Sequence edits in a nanobody designed against a Halomonadaceae coiled coil protein

The target is a coiled coil domain-containing protein from Halomonadaceae, possibly a single domain of it.

Target sequence: MNKRDDFIERMKANLEAWNAEIDILAAKAREAGDEARVKYHDDIERLKQRRDETRELLEELQQTSEAAWGTLRQGLEESWERLRKAFADASSHFK

Starting nanobody, numbered sequentially along the chain: QVQLVESGGGLVQAGGSLRLSCAASGSISSINTYGWYRQAPGKQRDFLAVIISDGGAKYADSVKGRFTISRDNAKNTAYLQMNSLKVEDTAVYYCAARREGGIIFDYWGQGTQVTVSS

Here is the predicted structure of the unmutated complex.
């Protein structure tokens, strides 16, 4: 397995974990009551948006020639940082 | 940094149970998330479960109801209790960990073999 395929496999594993963590956070909002769910709706939706952006970049990376791989890899890493930040912002409400 | 070591794998008959452990050592004061994955020969790595620092957990549909992830923060260890095992569960099982504030699973164990015989 070459470096590109190994990177893609690792990023898929991470995306699956983040997907699951988003579901956990959404469940926490529901457990805190309907008012908390409504109040934090925008933060949860932003988190889902960042997840979807990251998934789309990963899918594009899987279809890209090896020559363009480096540029898209950098974009994917930046997308992961935005996702992490959105998760941190959203989760701060449930401490 | 952080080292993860899986244990508890082995050979078990279908319908049986196994409990896997993932012991973290090193600079481990803030592991946010443990995850369990598996990989059978010739297949892609499959997501199984994650558990976050407060015990919140989520499972892949294929193992929901049969597998339970847990963690003991005092021991820096995650567990995967596997019940009602099937031949299809035969794989190498991997533990992964992400630090608080981390972006990705930077830490992966070397894997433990689980073989389910009919």
């Amino acid at each position: 397995m070459n470096k590109r395929d190994d990177f893609i496999e690792r990023m898929k594993a991470n995306l699956e974990a983040w997907n699951a963590e988003i579901d956990i956070l959404a469940a926490k909002a529901r457990e805190a009551g309907d008012e908390a769910r409504v109040k934090y709706h925008d933060d949860i939706e932003r988190l889902k948006q960042r997840r979807d952006e990251t998934r789309e970049l990963l899918e594009e990376l899987q279809q890209t020639s090896e020559a363009a791989w480096g540029t898209l890899r950098q974009g994917l890493e930046e997308s992961w940082e935005r996702l992490r930040k959105a998760f941190a912002d959203a989760s701060s409400h449930f401490k | 940094q952080v080292q993860l070591v899986e244990s508890g794998g082995g050979l078990v008959q279908a319908g049986g149970s196994l409990r896997l452990s993932c012991a973290a050592s090193g600079s481990i004061s803030s592991i946010n998330t443990y995850g369990w994955y598996r990989q059978a020969p010739g297949k892609q790595r499959d997501f199984l479960a994650v558990i976050i620092s407060d015990g919140g957990a989520k499972y892949a549909d294929s193992v929901k109801g049969r597998f339970t992830i847990s963690r003991d923060n005092a021991k820096n260890t995650a567990y995967l209790q596997m019940n009602s095992l099937k031949v299809e569960d035969t794989a190498v099982y991997y533990c992964a960990a992400r630090r608080e504030g981390g972006i990705i699973f930077d830490y992966w164990g070397q894997g433990t073999q689980v073989t389910v015989s009919s």

Effects on binding are predicted from computer-built interfaces, so neither structures nor outcomes are measured.

The first variant combines V50N in CDR2 with G102K and I104L in CDR3. In the starting binder, V50 rests against target A17, G102 grazes target W18 and R84, and I104 lies on target M11 and N14. The modelled interface deteriorates sharply, and the starting sequence remains the working design. No reliable binding pose emerges. A polar amide facing an alanine, or a long cation beside an arginine, could be responsible, but this variant cannot separate the three edits.

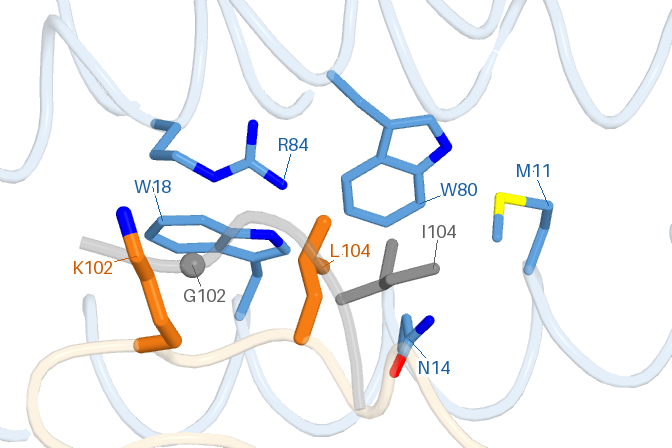
Binder edits I104L and G102K near target M11, N14, W18, W80 and R84, with old side chains in gray, new ones in orange and target residues in blue. The close-ups each come from a single predicted structure, whose polar contacts are dashed; some don't hold up in repeat predictions, and the text doesn't count them.

V50M alone changes the binder valine that faces target A17. The calculation strongly disfavors it, and V50 stays. The variant cannot be placed on the target with confidence. Methionine is still hydrophobic but is longer, which suggests that there is little spare room against this part of the helix.

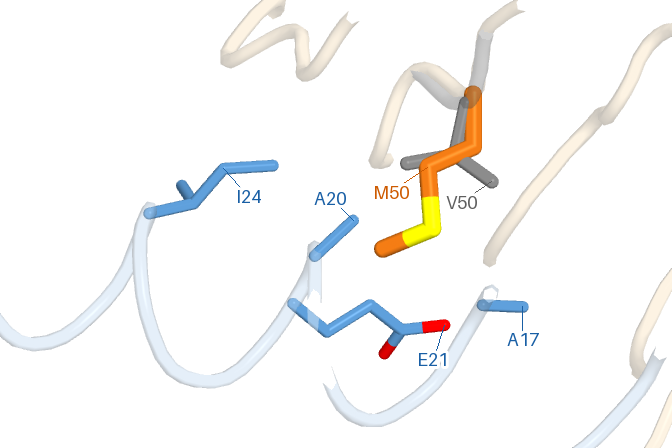
V50M overlaid on the working design's pose, with target A17, A20, E21 and I24.

The next variant carries D54E, R98L and I103L. Binder D54 in CDR2 forms a salt bridge with target K28. In CDR3, R98 lies against target W18 and pairs with E21, while I103 makes a backbone hydrogen bond to W18 and contacts target W80, E81 and R84. The modelled interface deteriorates severely, with no dependable pose, and the edits are dropped. Leucine at 98 cannot pair with a glutamate, making it a plausible cause, although the other two edits may contribute.

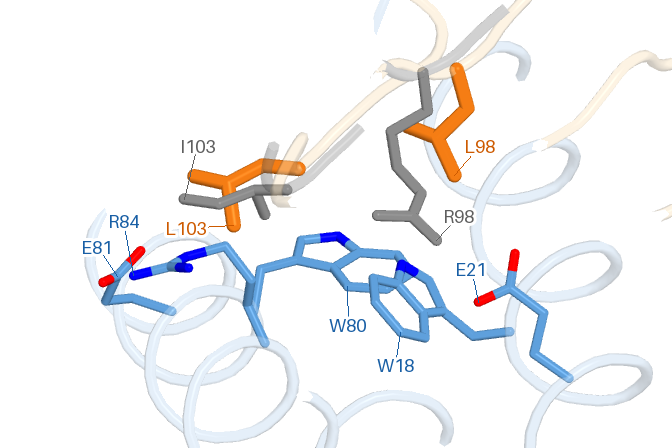
I103L and R98L beside target W18, E21, W80, E81 and R84.

G56K adds a side chain to a CDR2 glycine that only brushes target I24. The calculation is essentially indifferent, so the working design keeps glycine. The lysine lies along target I24 and K28 and forms a salt bridge with target E31. The position evidently has room, but the cost of ordering a flexible side chain near another lysine may cancel the gain.

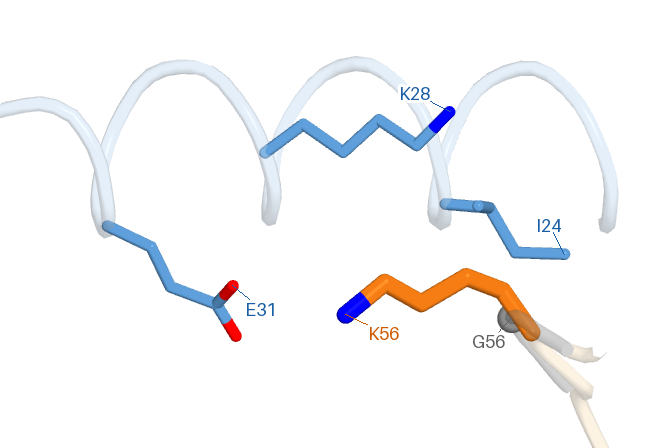
G56K with target I24, K28 and E31.

I104L is next tested alone, replacing the CDR3 isoleucine that contacts target M11 and N14. The modelled interface improves, and the edit enters the working design. Leucine keeps both contacts and also reaches target W80. Branching one carbon farther from the backbone probably lets it fit between the methionine and the indole ring. The result also suggests that the first variant's loss stems from V50N, G102K or the combination.

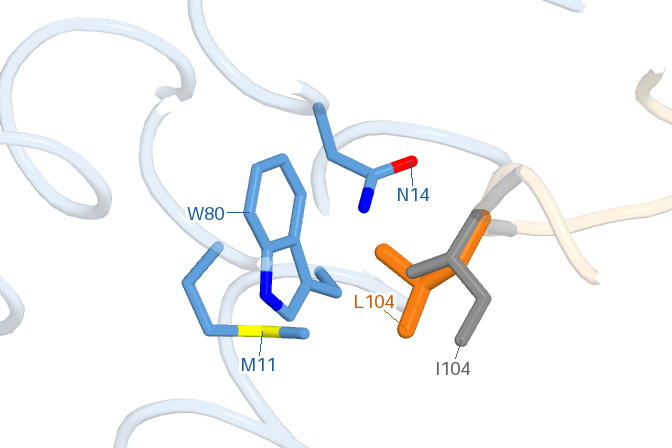
I104L with target M11, N14 and W80.

I103V shortens the neighboring binder residue, which hydrogen bonds through its backbone to target W18 and sits against W80, E81 and R84. This edit is favored by the calculation and is carried forward with L104. Valine keeps the same hydrogen bond and the same partners, so the contacts do not explain the gain. A slightly smaller side chain may simply settle more easily.

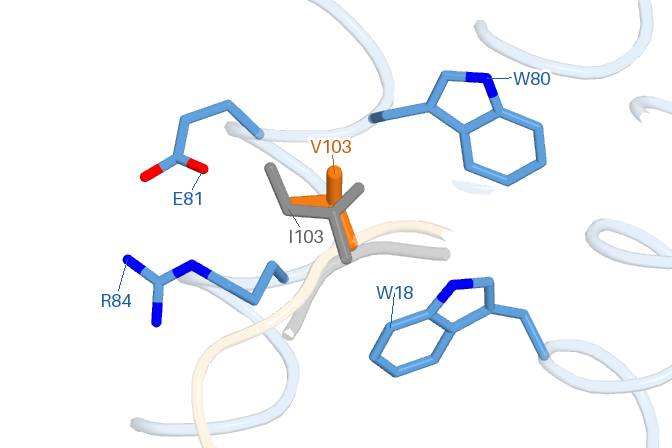
I103V with target W18, W80, E81 and R84.

Three CDR3 edits follow together: G101D, L104V and F105W. Binder G101 is at the edge of target R84, L104 touches target M11, N14 and W80, and F105 lies on target N14 and A17, with a backbone hydrogen bond to N14. The set is heavily disfavored by the calculation and is discarded. D101 makes no salt bridge with R84, and V104 loses M11. W105 keeps the earlier contacts and adds packing and a hydrogen bond to the backbone of target A13. Lost packing at 104, crowding at 105 or reduced loop flexibility at 101 could each outweigh those additions.

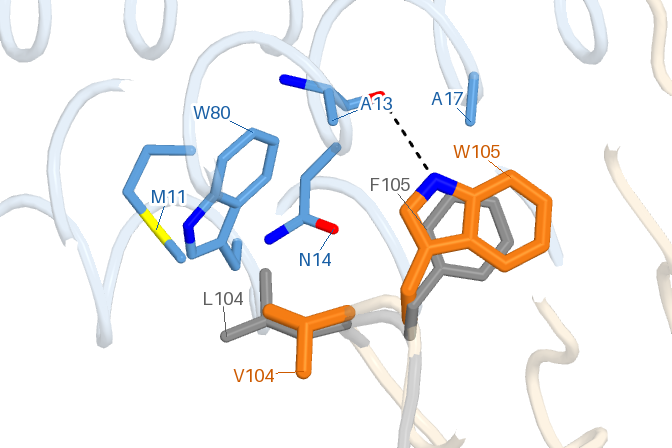
F105W and L104V with target M11, A13, N14, A17 and W80.

K58N replaces a CDR2 lysine that runs along target A20, D23 and I24 and forms a salt bridge with D23. The modelled interface is about as good as before, and K58 is retained. Asparagine gives up D23, stays against A20 and I24, and hydrogen bonds to the A20 backbone. Elsewhere, binder F47 gains target A17, and binder V50 shifts from A17 to A20 and E21. Binder T33 and W108 lose their packing on target E21 and A13, respectively. The gains and losses appear to balance.

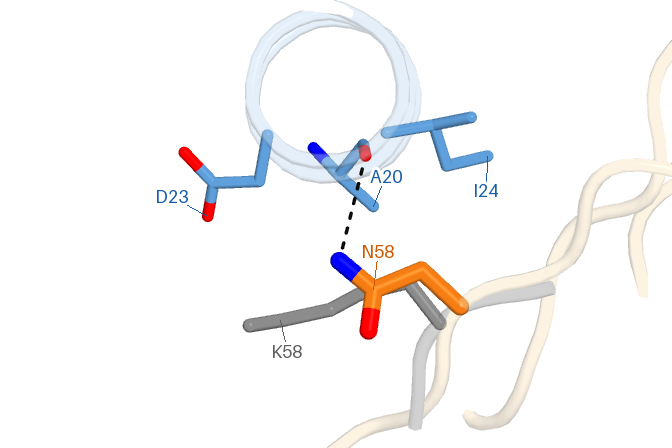
K58N with target A20, D23 and I24.

V103W puts a large aromatic group in place of the binder valine that contacts target W80, E81 and R84 and hydrogen bonds to W18. A large deterioration of the modelled interface results, and valine stays. The tryptophan variant keeps the W18 bond, adds a backbone hydrogen bond to target W80 and reaches target E77 in place of E81. Framework residue W108 of the binder also loses target A13. The bulk may displace the binder, consistent with the earlier preference for valine over isoleucine.

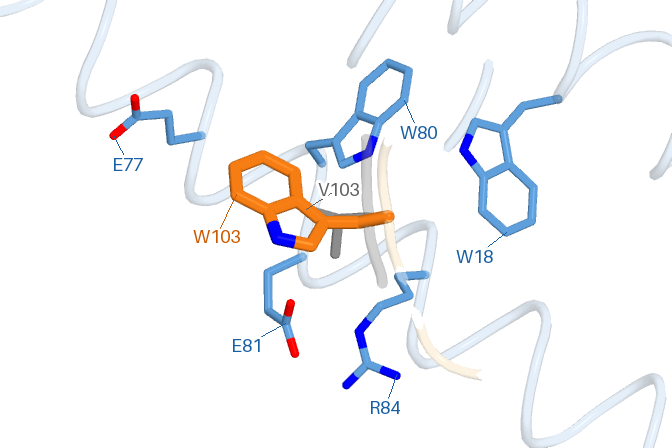
V103W with target W18, E77, W80, E81 and R84.

The next variant combines N32D in CDR1 with D54W and G56W in CDR2. Binder N32 and G56 make only marginal contact with target E21 and I24, respectively, and D54 pairs with target K28. The calculation favors the combination, and all three edits join the working design. W54 gives up the salt bridge and lies against target S91 and K95, while W56 covers target I24, K28 and F94. The two rings probably bury useful surface, including the hydrocarbon portions of the lysines. D32 places a negative charge near E21, which looks unhelpful, but none of these edits is tested alone.

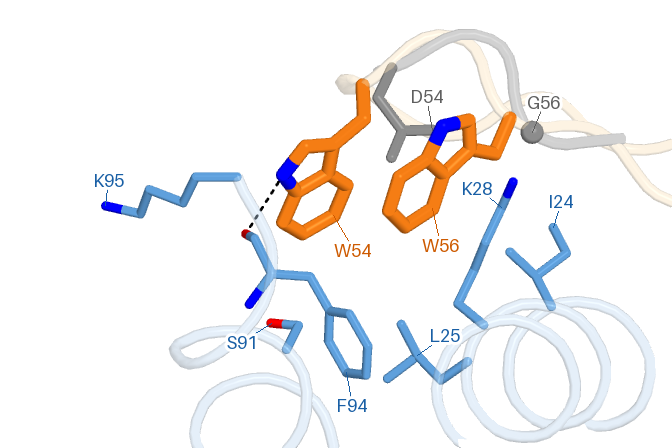
G56W and D54W with target I24, L25, K28, S91, F94 and K95.

K58N is tried again in this new background, where the binder lysine still contacts target A20 and I24 and pairs with D23. The modelled interface again shows no appreciable change, and lysine is kept. As before, asparagine trades D23 for a hydrogen bond to the A20 backbone. Binder F47 gains target A17 and V50 gains target E21. Binder D32 is no longer close to E21, but T33 loses its hydrogen bond and packing there. The D23 salt bridge thus appears replaceable in both backgrounds.

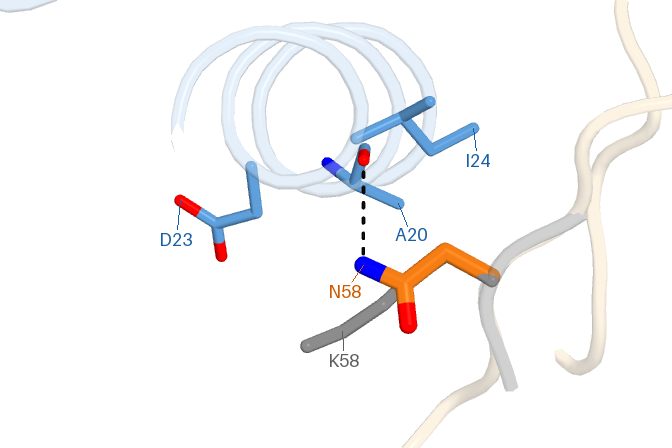
K58N in the updated working design, with target A20, D23 and I24.

I52L alters a CDR2 isoleucine that sits on target E21 and I24. The calculation has no clear preference, so I52 remains. Leucine keeps both partners and adds target F87. The surroundings shift as in the preceding variant: binder F47 and V50 gain target A17 and E21, respectively, while D32 and T33 lose their interactions with E21. The extra packing and relieved repulsion may be offset by the lost T33 hydrogen bond.

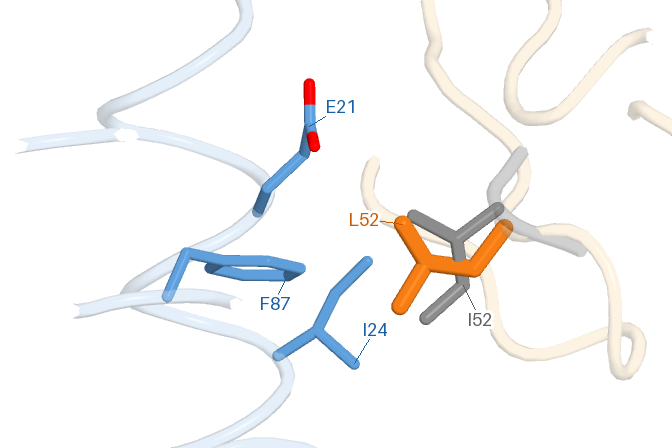
I52L with target E21, I24 and F87.

F105S removes the CDR3 ring that lies on target N14 and A17, at a residue whose backbone hydrogen bonds to N14. The modelled interface deteriorates drastically, and phenylalanine is retained. No trustworthy pose is obtained. Serine could in principle make the same backbone bond, so the loss probably reflects the ring's role in covering the helix or supporting the loop.

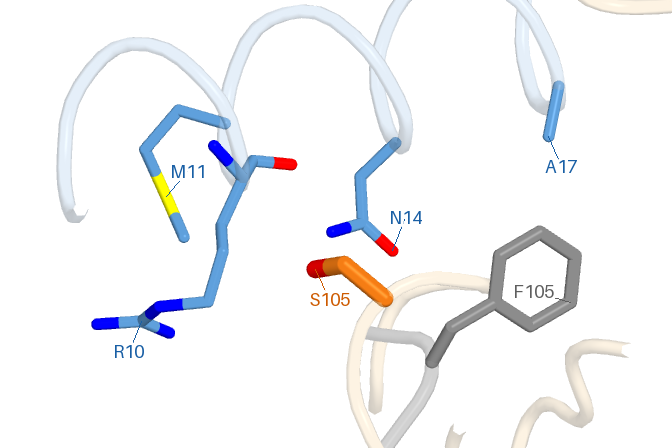
F105S overlaid on the working design's pose, with target R10, M11, N14 and A17.

R99L changes a CDR3 arginine that has no persistent contact with the target. The modelled interface is effectively unchanged, and the edit is not adopted. Leucine makes no lasting contact either, which likely explains why removing the charge matters so little.

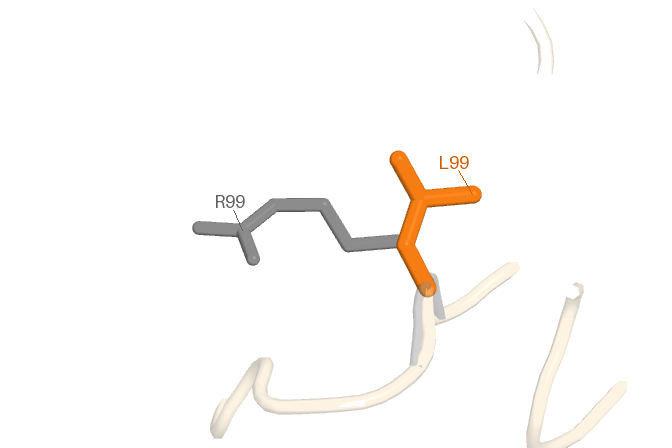
R99L, with no target residue close enough to be drawn.

T33Y, W56M and L104S together alter all three CDRs. Binder T33 touches and hydrogen bonds to target E21, W56 covers target I24, K28 and F94, and L104 contacts target M11, N14 and W80. The calculation disfavors this variant by a wide margin, and the working design is unchanged. With no reliable pose, the cause is uncertain. Tyrosine may be too large at 33, methionine offers less flat surface at 56, and serine removes hydrophobic packing at 104.

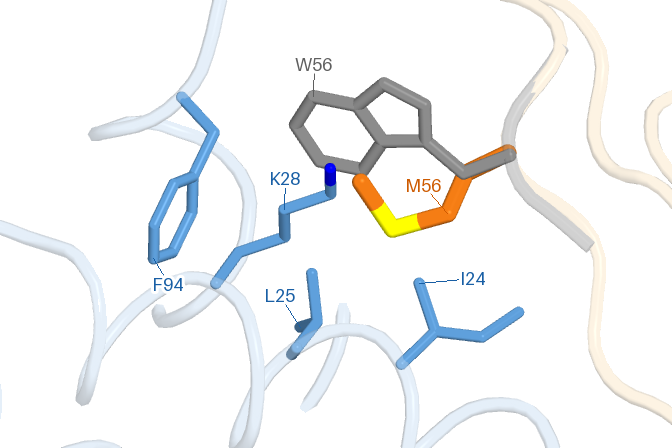
W56M overlaid on the working design's pose, with target I24, L25, K28 and F94.

Another variant joins K58L, R98K and V103D. Binder K58 pairs with target D23 and touches A20 and I24, and R98 pairs with target E21 and lies on W18. V103 now contacts target W80 and R84 while keeping its backbone bond to W18. Here the modelled interface deteriorates greatly, leaving no convincing pose, and the edits are rejected. Lost pairing with D23 is unlikely to be the whole reason, since K58N is tolerated. A carboxylate against W80 or the loss of arginine's flat guanidinium group beside W18 may matter more, but neither is isolated.

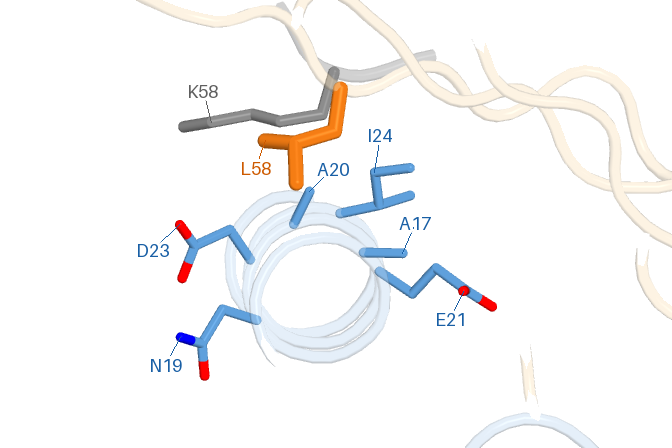
K58L overlaid on the working design's pose, with target A17, N19, A20, E21, D23 and I24.

The best design overall carries N32D, D54W, G56W, I103V and I104L. Its interface is predicted with confidence and is strongly favored over that of the starting nanobody.

Final sequence: QVQLVESGGGLVQAGGSLRLSCAASGSISSIDTYGWYRQAPGKQRDFLAVIISWGWAKYADSVKGRFTISRDNAKNTAYLQMNSLKVEDTAVYYCAARREGGVLFDYWGQGTQVTVSS

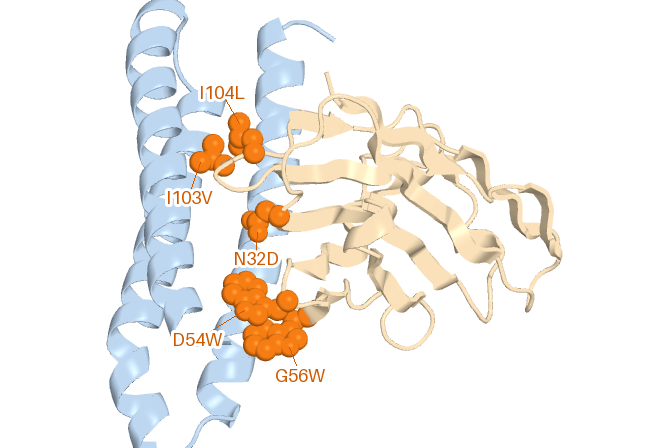
The final complex, with the target in pale blue, the binder in pale orange and side chains that differ from the start as orange spheres.

Against this target, the predictions favor close, mostly hydrophobic packing along the helix from M11 to K28, extended to W80, R84 and the residues around F94. The clearest preferences lie in binder CDR3: a compact valine at 103 with its backbone bonded to target W18, leucine at 104 between target M11 and W80, and phenylalanine at 105 over target N14 and A17. Valine suits binder position 50, opposite target A17. Tryptophans at binder positions 54 and 56 are favored as part of a set with D32, whose own value is unknown. Binder R98 and T33 supply polar partners for target E21, and keeping R98 is prudent, although it is only ever changed alongside other edits. Framework residues Y37, F47 and W108 complete the contact with target A13, E16 and A20.

The predictions tolerate leucine at binder positions 52 and 99, asparagine at 58 and, in the starting design, lysine at 56, but these offer no clear gain. They argue against added bulk at 50 or 103 and against replacing the ring at 105 with a small polar group. An extra salt bridge or hydrogen bond does not by itself improve the modelled interface, and fit at these closely packed positions appears to count for more.